# Building a minibinder against a viral metagenome methyltransferase, one substitution at a time

The target is a methyltransferase from a viral metagenome; the sequence shown may be only one domain of it.

Target sequence: MPSIDLAFLLTLKDDITQYHCFIETGTYNGDTTFSIEPYFNTVYTIEFSEKYYRNTKNRYNGNKIQFILGDSSIVFNTLLPTLTDRCIFFLDGHWSCGDTGRSEKDCPLVEEITHINNLFRNDAIIIIDDYRVFGTDTWQNINKEHLLSILEKRITNMYHLDSECAKDDRLIIHIKKISE

Starting minibinder: MIITLSREEAERMARDLRKIVREGKVGEQWGPTLRRFADRFETEPIVEIKAEEAEGLRRIIRSAQ

Folding the sequences together gives this model.
């Protein structure tokens, strides 16, 4: 089942149809990736596990989705400066369930947010799943206040939405383009 | 939650959706989706839709005008 669908996208912003690019961390089996593909011109999906990367990429016959094998915190360094459209970021690669590989750091979220703040120039909507685990044993170093402080100069909106798993389990952050 | 659109609102929304697509007010990749909603709103005697989708479509229409 996809984590994000049309109904969810339509809740995010009045001008959501002007967001042409979707960036996902954690491809897994591609349920979300394939579900949202019709609504974007380009989709980037980053997967650390070679198994998930290869199996999911082999099922796709289109030309909109760019599958990237790698660590999202590293991939963002080269990818984000090239992006000029308004983007939606779905940051879900920090949750390790089952067969996903591990980076040396278990949760790359701080690095991902830092790279978005510094390297991505346009308006964005950032969707962070699994908010319920922030500050717990596995994610004890992750807290909302820190992430918001990184984005402080760019934030225009912040709120929570339900996931399929729990109430208020998604942290949603809207950021404006870089001011010159 | 599923709601039912009145025939008047469904017809009005269909016209508005086709207009914003025709005028290029939305990304072209949204054309097929918005046209399918407009087709449904014009042709179905009873239009049942997720409340979130109806409100989202209203917002897209307002934002594009």
């Amino acid at each position: 089942m996809p984590s994000i669908d049309l109904a969810f996208l339509l809740t995010l912003k009045d001008d959501i149809t002007q967001y042409h690019c979707f960036i996902e961390t954690g491809t897994y089996n591609g349920d979300t990736t394939f579900s949202i593909e019709p609504y974007f011109n380009t989709v980037y999906t980053i997967e650390f596990s070679e198994k998930y990367y290869r199996n999911t990429k082999n099922r796709y016959n289109g030309n909109k989705i760019q599958f990237i094998l790698g660590d999202s915190s590293i991939v963002f360094n080269t990818l984000l400066p090239t992006l000029t459209d308004r983007c939606i970021f779905f940051l879900d690669g920090h949750w390790s369930c089952g067969d996903t590989g591990r980076s040396e750091k278990d949760c790359p979220l701080v690095e991902e947010i830092t790279h978005i703040n510094n390297l991505f120039r346009n308006d964005a909507i950032i969707i962070i799943d699994d908010y319920r685990v922030f500050g717990t044993d596995t994610w004890q170093n992750i807290n909302k206040e820190h992430l918001l402080s990184i984005l402080e100069k760019r934030i225009t909106n912040m709120y929570h939405l339900d996931s399929e798993c729990a109430k208020d389990d998604r942290l949603i952050i809207h950021i404006k383009k870089i001011s010159e | 939650m599923i709601i039912t659109l009145s025939r008047e609102e469904a017809e009005r929304m269909a016209r508005d959706l086709r207009k914003i697509v025709r005028e290029g007010k939305v990304g072209e990749q949204w054309g097929p989706t918005l046209r399918r909603f407009a087709d449904r709103f014009e042709t179905e005697p009873i239009v049942e839709i997720k409340a979130e989708e109806a409100e989202g479509l209203r917002r897209i229409i307002r934002s594009a005008q």

Every structure and every outcome below was computed, not measured, so "better" and "worse" describe predicted interfaces rather than observed affinities.

## 1. Lys19Arg

In the Lys19Arg variant, recognition of the target was predicted to be about equal to that of the starting design, the first parent. Position 19 sits in the binder's helix 1, and neither the lysine nor the arginine made a lasting contact with the target. The swap also kept the positive charge, so little probably changed for the target to sense. The parent stayed as it was.

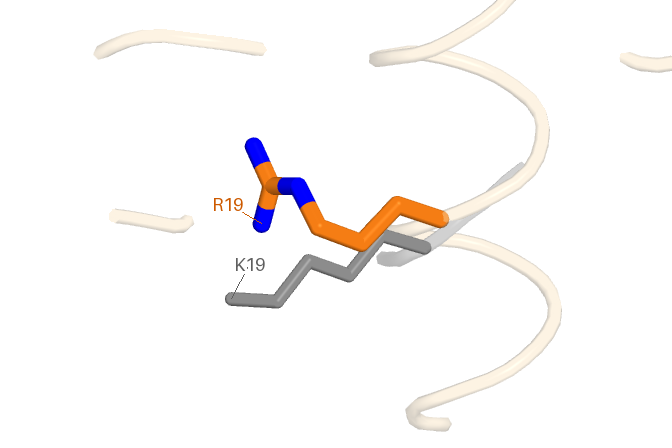
Close-up of Lys19Arg, with the old side chain in gray and the new one in orange; target residues are blue in these views, but none is close enough to be drawn here. Only one of the repeated predictions is pictured each time, with dashes for its possible hydrogen bonds; a bond that most other predictions lack is treated as absent in the text.

## 2. Lys50Ser + Ser63Pro

When Lys50Ser + Ser63Pro was introduced, the complex with the target was predicted to be weaker. In the parent, binder Lys50, in strand 2, only grazed target Asp5 and Ala7, while binder Ser63, in helix 3, rested against target Asp14. The model gave no reliable placement for the variant, so its new contacts can't be read. Serine removes lysine's positive charge near an aspartate, and proline generally fits poorly in helices. Either could have contributed, and the pair doesn't say which did. Neither substitution was kept.

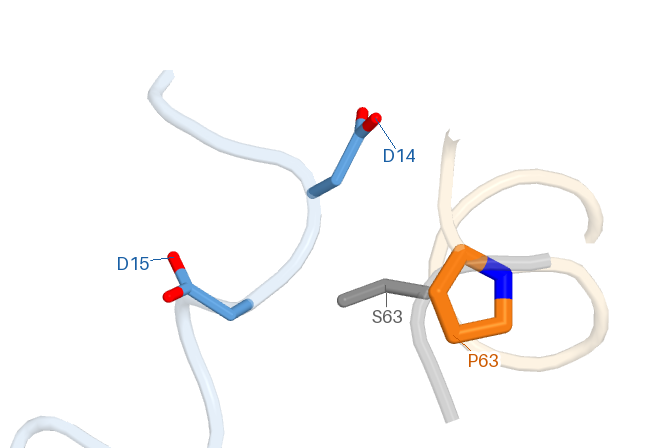
Close-up of Ser63Pro beside target residues Asp14 and Asp15.

## 3. Glu53Lys + Ile60Pro

Glu53Lys + Ile60Pro probably impairs binding, and by a large margin in the predictions. Both positions are in the binder's helix 3. Glu53 had lain against target Ala7 and Leu10, and Ile60 against target Ile16 and Thr17. With both replaced, the binder no longer had a dependable modelled position on the target. The first substitution reversed a charge, and the second put a proline into a helix where a greasy side chain had been in contact. Both look unfavorable, but their costs can't be separated. The parent was unchanged.

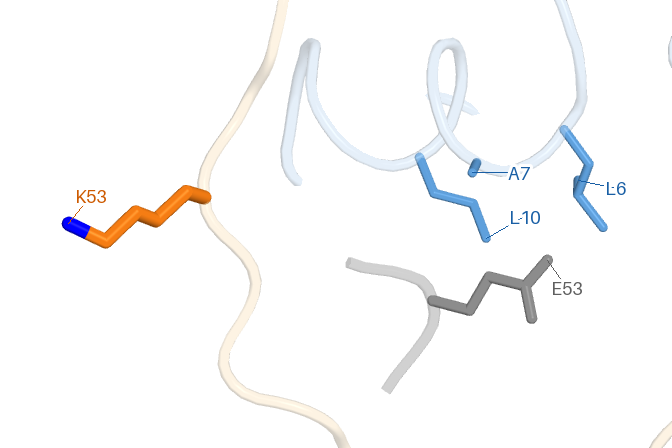
Close-up of Glu53Lys, with the variant laid onto the earlier design's pose, near target residues Leu6, Ala7 and Leu10.

## 4. Arg59Lys + Ile60Tyr

Following Arg59Lys + Ile60Tyr, binding to the target was predicted to be greatly reduced. These are neighbors in helix 3. The side chain of binder Arg59 had hydrogen-bonded to the backbone of target Leu10 and Thr11 and formed a salt bridge with target Asp14. Ile60 had again supplied nonpolar contact with Ile16 and Thr17. The variant's pose was too uncertain to show what replaced any of this. Tyrosine is bulkier and more polar than isoleucine, which may not have suited that spot, but the arginine changed too. Both substitutions were dropped.

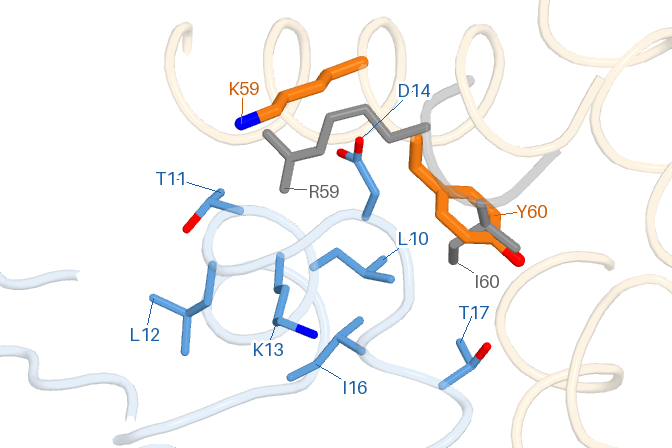
Close-up of Arg59Lys + Ile60Tyr, with target residues Leu10, Thr11, Leu12, Lys13, Asp14, Ile16 and Thr17.

## 5. Glu53Asp

Variant Glu53Asp was annotated as strongly affinity-lowering, again a prediction. This was a single substitution at the helix 3 position that touched target Ala7 and Leu10. Aspartate keeps glutamate's negative charge but is one carbon shorter, and the model could no longer settle on a trustworthy pose. The likely inference is that reach matters here, not charge alone. Glu53 remained in the parent.

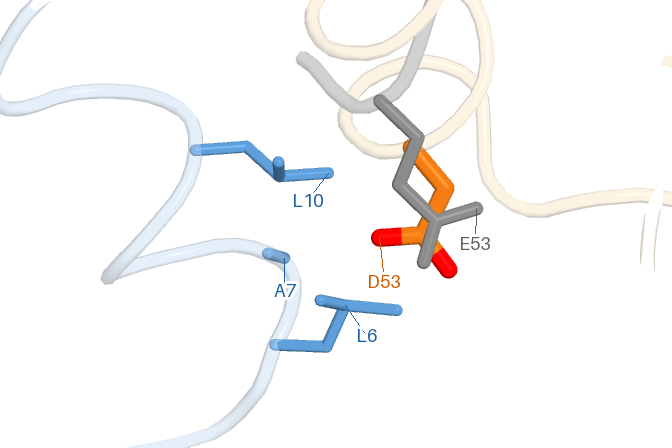
Close-up of Glu53Asp near target residues Leu6, Ala7 and Leu10.

## 6. Ser63Asn

In the Ser63Asn variant, recognition of the target was predicted to be improved over the parent. Binder Ser63, in helix 3, had contacted target Asp14 alone. Asn63 touched both Asp14 and Asp15. Asparagine is larger than serine and still polar, so it probably covers more of this acidic stretch without adding a negative charge that the aspartates would repel. The substitution was carried forward, and the design with Asn63 became the new parent.

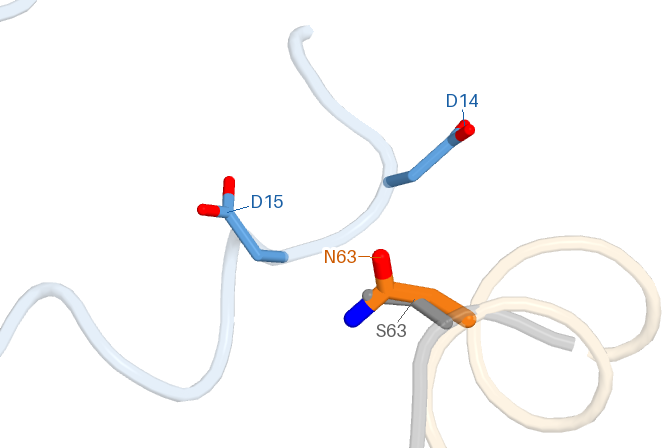
Close-up of Ser63Asn beside target residues Asp14 and Asp15.

## 7. Trp30Phe + Arg40Ala

When Trp30Phe + Arg40Ala was introduced, the complex with the target was predicted to be much weaker. Both residues are in helix 2. Binder Trp30 had covered target Leu6, Leu10, Thr17 and Tyr39, and its side chain had hydrogen-bonded to the backbone of Tyr39. Arg40 had no lasting target contact. The variant lacked a reliable pose. Phenylalanine is aromatic but smaller than tryptophan and can't hydrogen-bond through its side chain, so the loss at position 30 is a plausible cause, though the pair leaves that unproven. The parent kept both original residues.

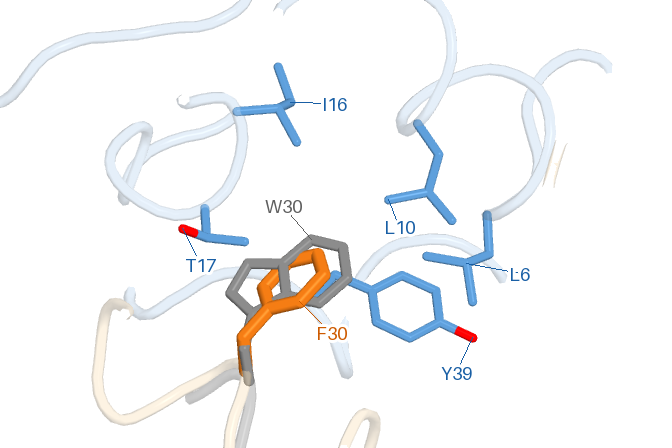
Close-up of Trp30Phe with target residues Leu6, Leu10, Ile16, Thr17 and Tyr39.

## 8. Lys25Gln

Lys25Gln probably impairs binding, according to the prediction. Position 25 lies in a binder loop, where its backbone, not its side chain, hydrogen-bonded to target Gln18. That bond was still there with glutamine in place, so the listed contacts don't explain the decline. The substitution does remove a positive charge, but nothing in the pose shows that charge at work. Lys25 was retained.

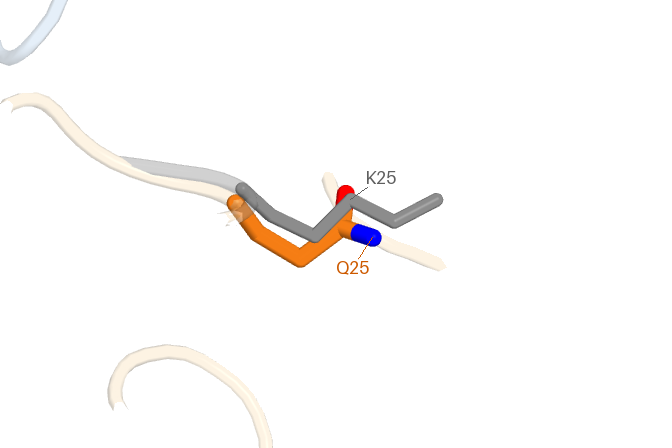
Close-up of Lys25Gln, where no target residue is close enough to be drawn.

## 9. Arg59Lys

Following Arg59Lys, this time on its own, binding to the target was predicted to be reduced. In the current parent, the side chain of Arg59 hydrogen-bonded to the backbone of target Leu10 and paired in a salt bridge with target Asp14. Lys59 still lay against Asp14, but neither the hydrogen bond nor the salt bridge remained. A backbone hydrogen bond between binder Gly27 and target Thr17 disappeared as well. Since lysine is also positively charged, charge alone probably isn't enough here; arginine's larger, more versatile polar group seems to do more. The parent kept Arg59.

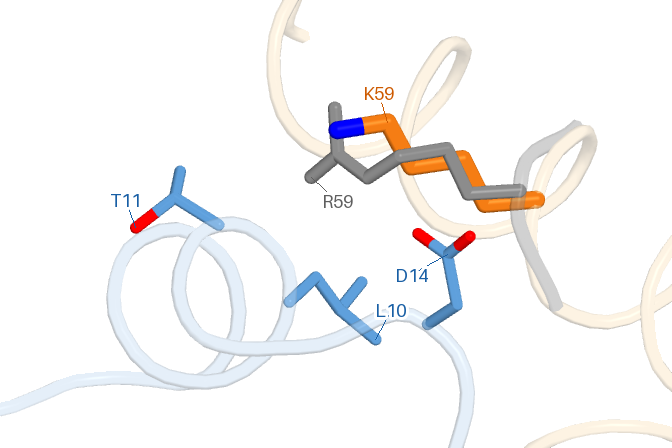
Close-up of Arg59Lys with target residues Leu10, Thr11 and Asp14.

## 10. Met13Leu + Gly27Pro

Variant Met13Leu + Gly27Pro was annotated as affinity-enhancing in the predictions. Position 13, in helix 1, had no lasting target contact before or after. In the loop, Gly27 gave up its backbone hydrogen bond to target Thr17, while Pro27 rested on target Thr17 and His20.

The rest of the interface shifted too. Glu52 gained contact with target Ala7, and the side chain of Asn63 gained a hydrogen bond to the backbone of Asp14. Lys25 lost its hydrogen bond to Gln18, Val26 its contact with Thr17, and Trp30 its contact with Leu10. Proline offers nonpolar surface that glycine lacks, which may have helped, but the two substitutions weren't tested apart. Both were carried forward into a new parent.

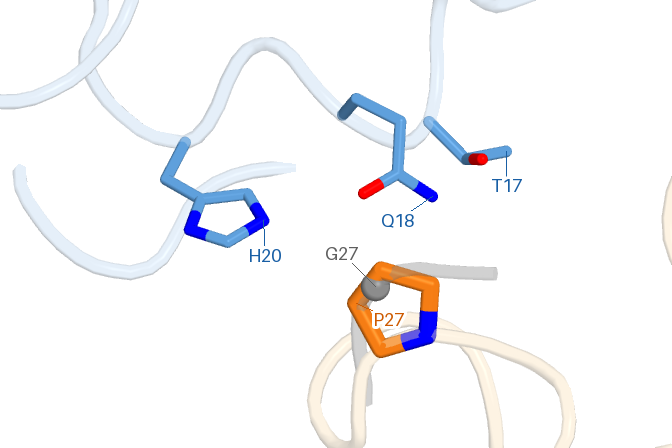
Close-up of Gly27Pro with target residues Thr17, Gln18 and His20.

## 11. Gln29Pro + Gly56Ala

In the Gln29Pro + Gly56Ala variant, recognition of the target was predicted to be far poorer than in the parent. Binder Gln29, in helix 2, had used its side chain to hydrogen-bond to the backbone of target Tyr39, and it also touched Tyr39 and Phe40. Gly56, in helix 3, had only brushed Leu10. No believable pose emerged for the variant. Proline has no polar side chain to replace glutamine's hydrogen bond, a probable loss, though the added bulk at position 56 could also have mattered. Neither substitution was kept.

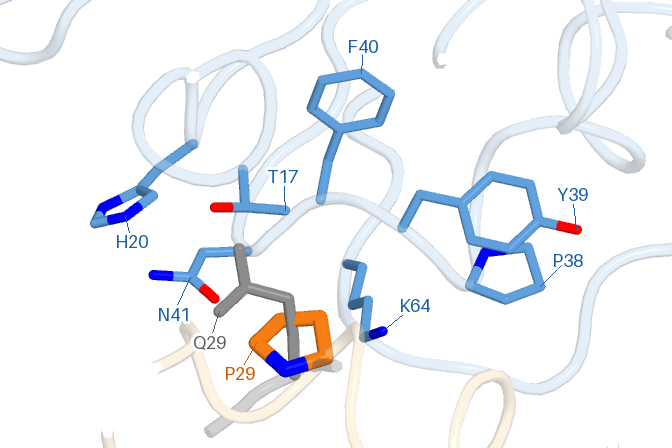
Close-up of Gln29Pro with target residues Thr17, His20, Pro38, Tyr39, Phe40, Asn41 and Lys64.

## 12. Pro27His + Lys50His

When Pro27His + Lys50His was introduced, the complex with the target was predicted to be much weaker. In the parent, loop residue Pro27 lay against target Thr17 and His20, and Lys50, in strand 2, formed a salt bridge with target Asp5. The variant's placement was too uncertain to interpret. Histidine is more polar than proline and, usually being neutral, a weaker partner for aspartate than lysine is. Either change might have hurt. The parent kept Pro27 and Lys50.

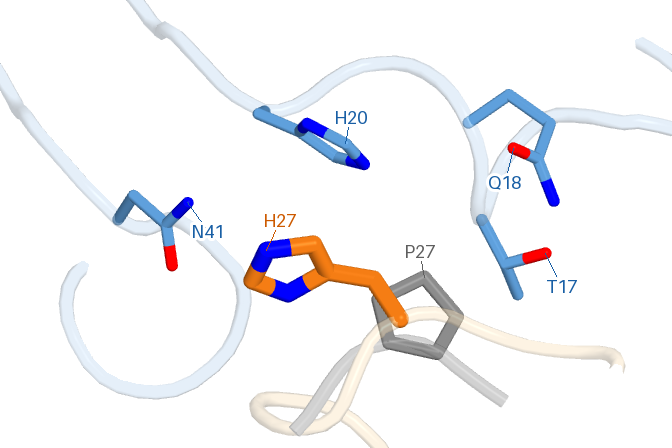
Close-up of Pro27His with target residues Thr17, Gln18, His20 and Asn41.

## 13. Arg40Ala + Lys50Asp

Arg40Ala + Lys50Asp probably improves binding, by the model's reckoning. Position 40, in helix 2, had no lasting contact in either version. At position 50, the salt bridge with target Asp5 was gone, and Asp50 made only a faint contact with target Thr11.

Elsewhere, Trp30 gained contact with target Ile16 and Phe37 with Leu10. Gln29 exchanged its hydrogen bond to the Tyr39 backbone for one to Asn41 and lost contact with Phe40, while Glu52 lost Ala7. The added nonpolar contacts may account for some of the gain, but the contacts don't show which substitution brought them about. Both entered the new parent.

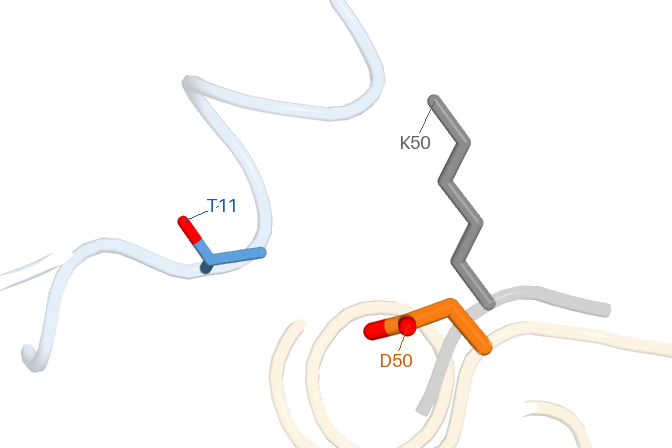
Close-up of Lys50Asp near target residue Thr11, with the old binder laid onto the new pose.

## 14. Trp30Phe + Glu53Val

Following Trp30Phe + Glu53Val, binding to the target was predicted to be reduced. Trp30 had touched target Leu6, Ile16, Thr17 and Tyr39 and hydrogen-bonded to the Tyr39 backbone. Phe30 kept Ile16, Thr17 and Tyr39 but lost Leu6 and the hydrogen bond. Val53 touched Leu10 but no longer Ala7.

Nearby, Thr33 exchanged its packing against Tyr39 for a hydrogen bond to it and a new contact with Leu6, while Phe37 lost Leu6. Both replacements are smaller than the originals, so lost coverage is a reasonable inference, with the shares unknown. The parent stood.

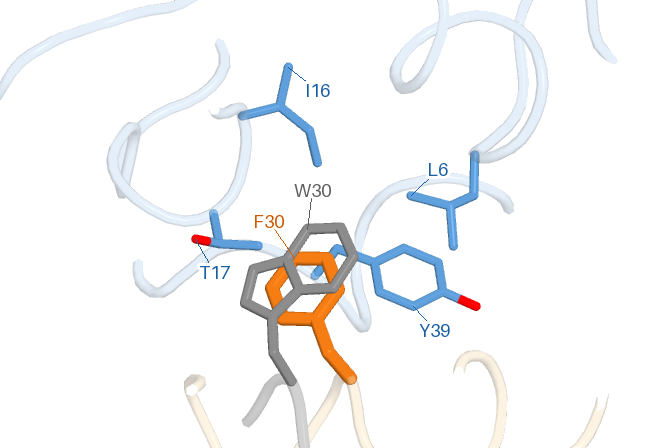
Close-up of Trp30Phe with target residues Leu6, Ile16, Thr17 and Tyr39.

## 15. Trp30Phe + Arg36Gln

Variant Trp30Phe + Arg36Gln was annotated as affinity-lowering, once more by prediction. Position 36, in helix 2, made no lasting contact with either residue. Phe30 again lost Leu6 and the hydrogen bond to the Tyr39 backbone, and Thr33 and Phe37 shifted just as in the previous step. The visible losses center on position 30, although a contribution from Arg36 can't be excluded. Neither substitution was carried forward.

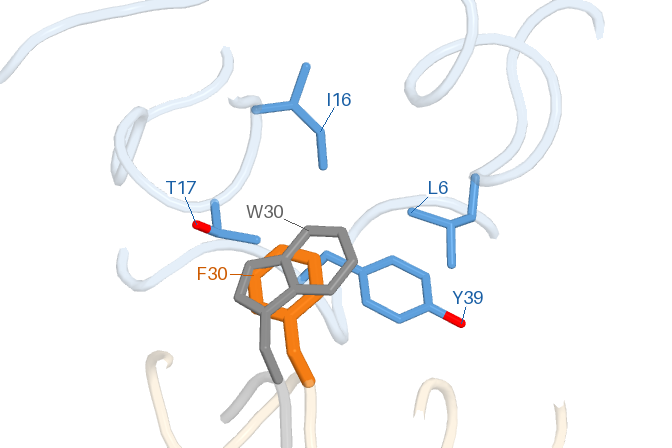
Close-up of Trp30Phe, from the variant that also carried Arg36Gln, with target residues Leu6, Ile16, Thr17 and Tyr39.

## 16. Trp30Phe

In the Trp30Phe variant, with nothing else altered, recognition of the target was predicted to be poorer than in the parent. Phe30 still touched target Ile16, Thr17 and Tyr39, but contact with Leu6 and the hydrogen bond to the Tyr39 backbone were gone. Thr33 moved its contact from Tyr39 to Leu6, and Phe37 lost Leu6. Here the decline belongs to position 30 alone: an aromatic ring is probably not enough without tryptophan's size and hydrogen-bonding ability. Trp30 stayed.

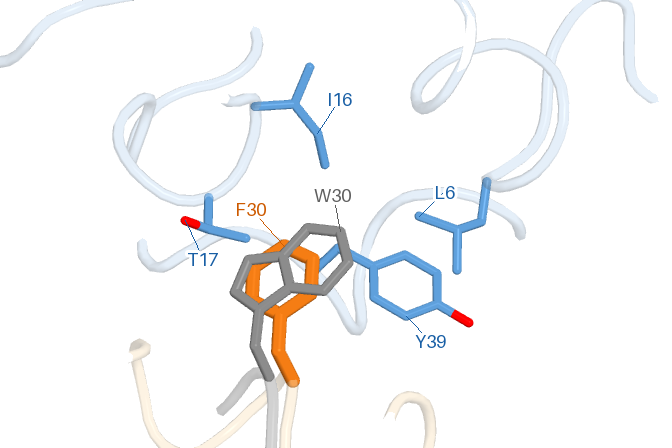
Close-up of the single substitution Trp30Phe with target residues Leu6, Ile16, Thr17 and Tyr39.

## The final design

The best design overall was the parent from step 13, carrying Met13Leu, Gly27Pro, Arg40Ala, Lys50Asp and Ser63Asn. Its interface was predicted to be far better than the starting one, and its pose was modelled with confidence.

Final minibinder: MIITLSREEAERLARDLRKIVREGKVPEQWGPTLRRFADAFETEPIVEIDAEEAEGLRRIIRNAQ

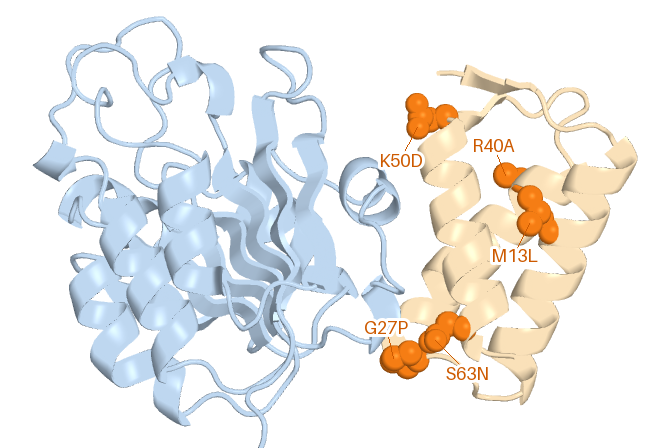
The whole final complex, with the target in pale blue, the binder in pale orange, and the side chains that differ from the start as orange spheres.

## What this target wants from a binder

The predictions favor a large aromatic side chain that can also hydrogen-bond at binder position 30, facing target Leu6, Ile16, Thr17 and Tyr39. Tryptophan fits that description; phenylalanine fared worse every time, including alone. Phe37 adds nonpolar contact with Leu6 and Leu10.

On helix 3, they favor glutamate at position 53, against Ala7 and Leu10. Shortening it to aspartate was costly by itself, while the lysine and valine results were tied to other changes. Arginine is favored at position 59, where it reaches the backbone of Leu10 and Leu12 and lies against Asp14; lysine alone was weaker. Isoleucine at 60 is the safer choice beside Thr17, though proline and tyrosine were tried only alongside other substitutions. At 63, asparagine suits the acidic pair Asp14 and Asp15 better than serine does.

The loop and strand lessons are less certain. Proline at 27 and aspartate at 50 each arrived in a favorable pair, so neither can claim the gain. The improvement with Asp50 does suggest that a salt bridge to Asp5 isn't essential. Gln29 appears useful for its polar contact with Asn41, but its replacement was never tested alone. Lys25 is best left in place, for reasons the contacts don't reveal.

What to avoid, on these predictions, is trimming the side chains at 30 and 53, or trusting charge alone to stand in for arginine at 59. Prolines within the contacting helices also deserve caution, since every variant that had one fared worse, though always with a second change present.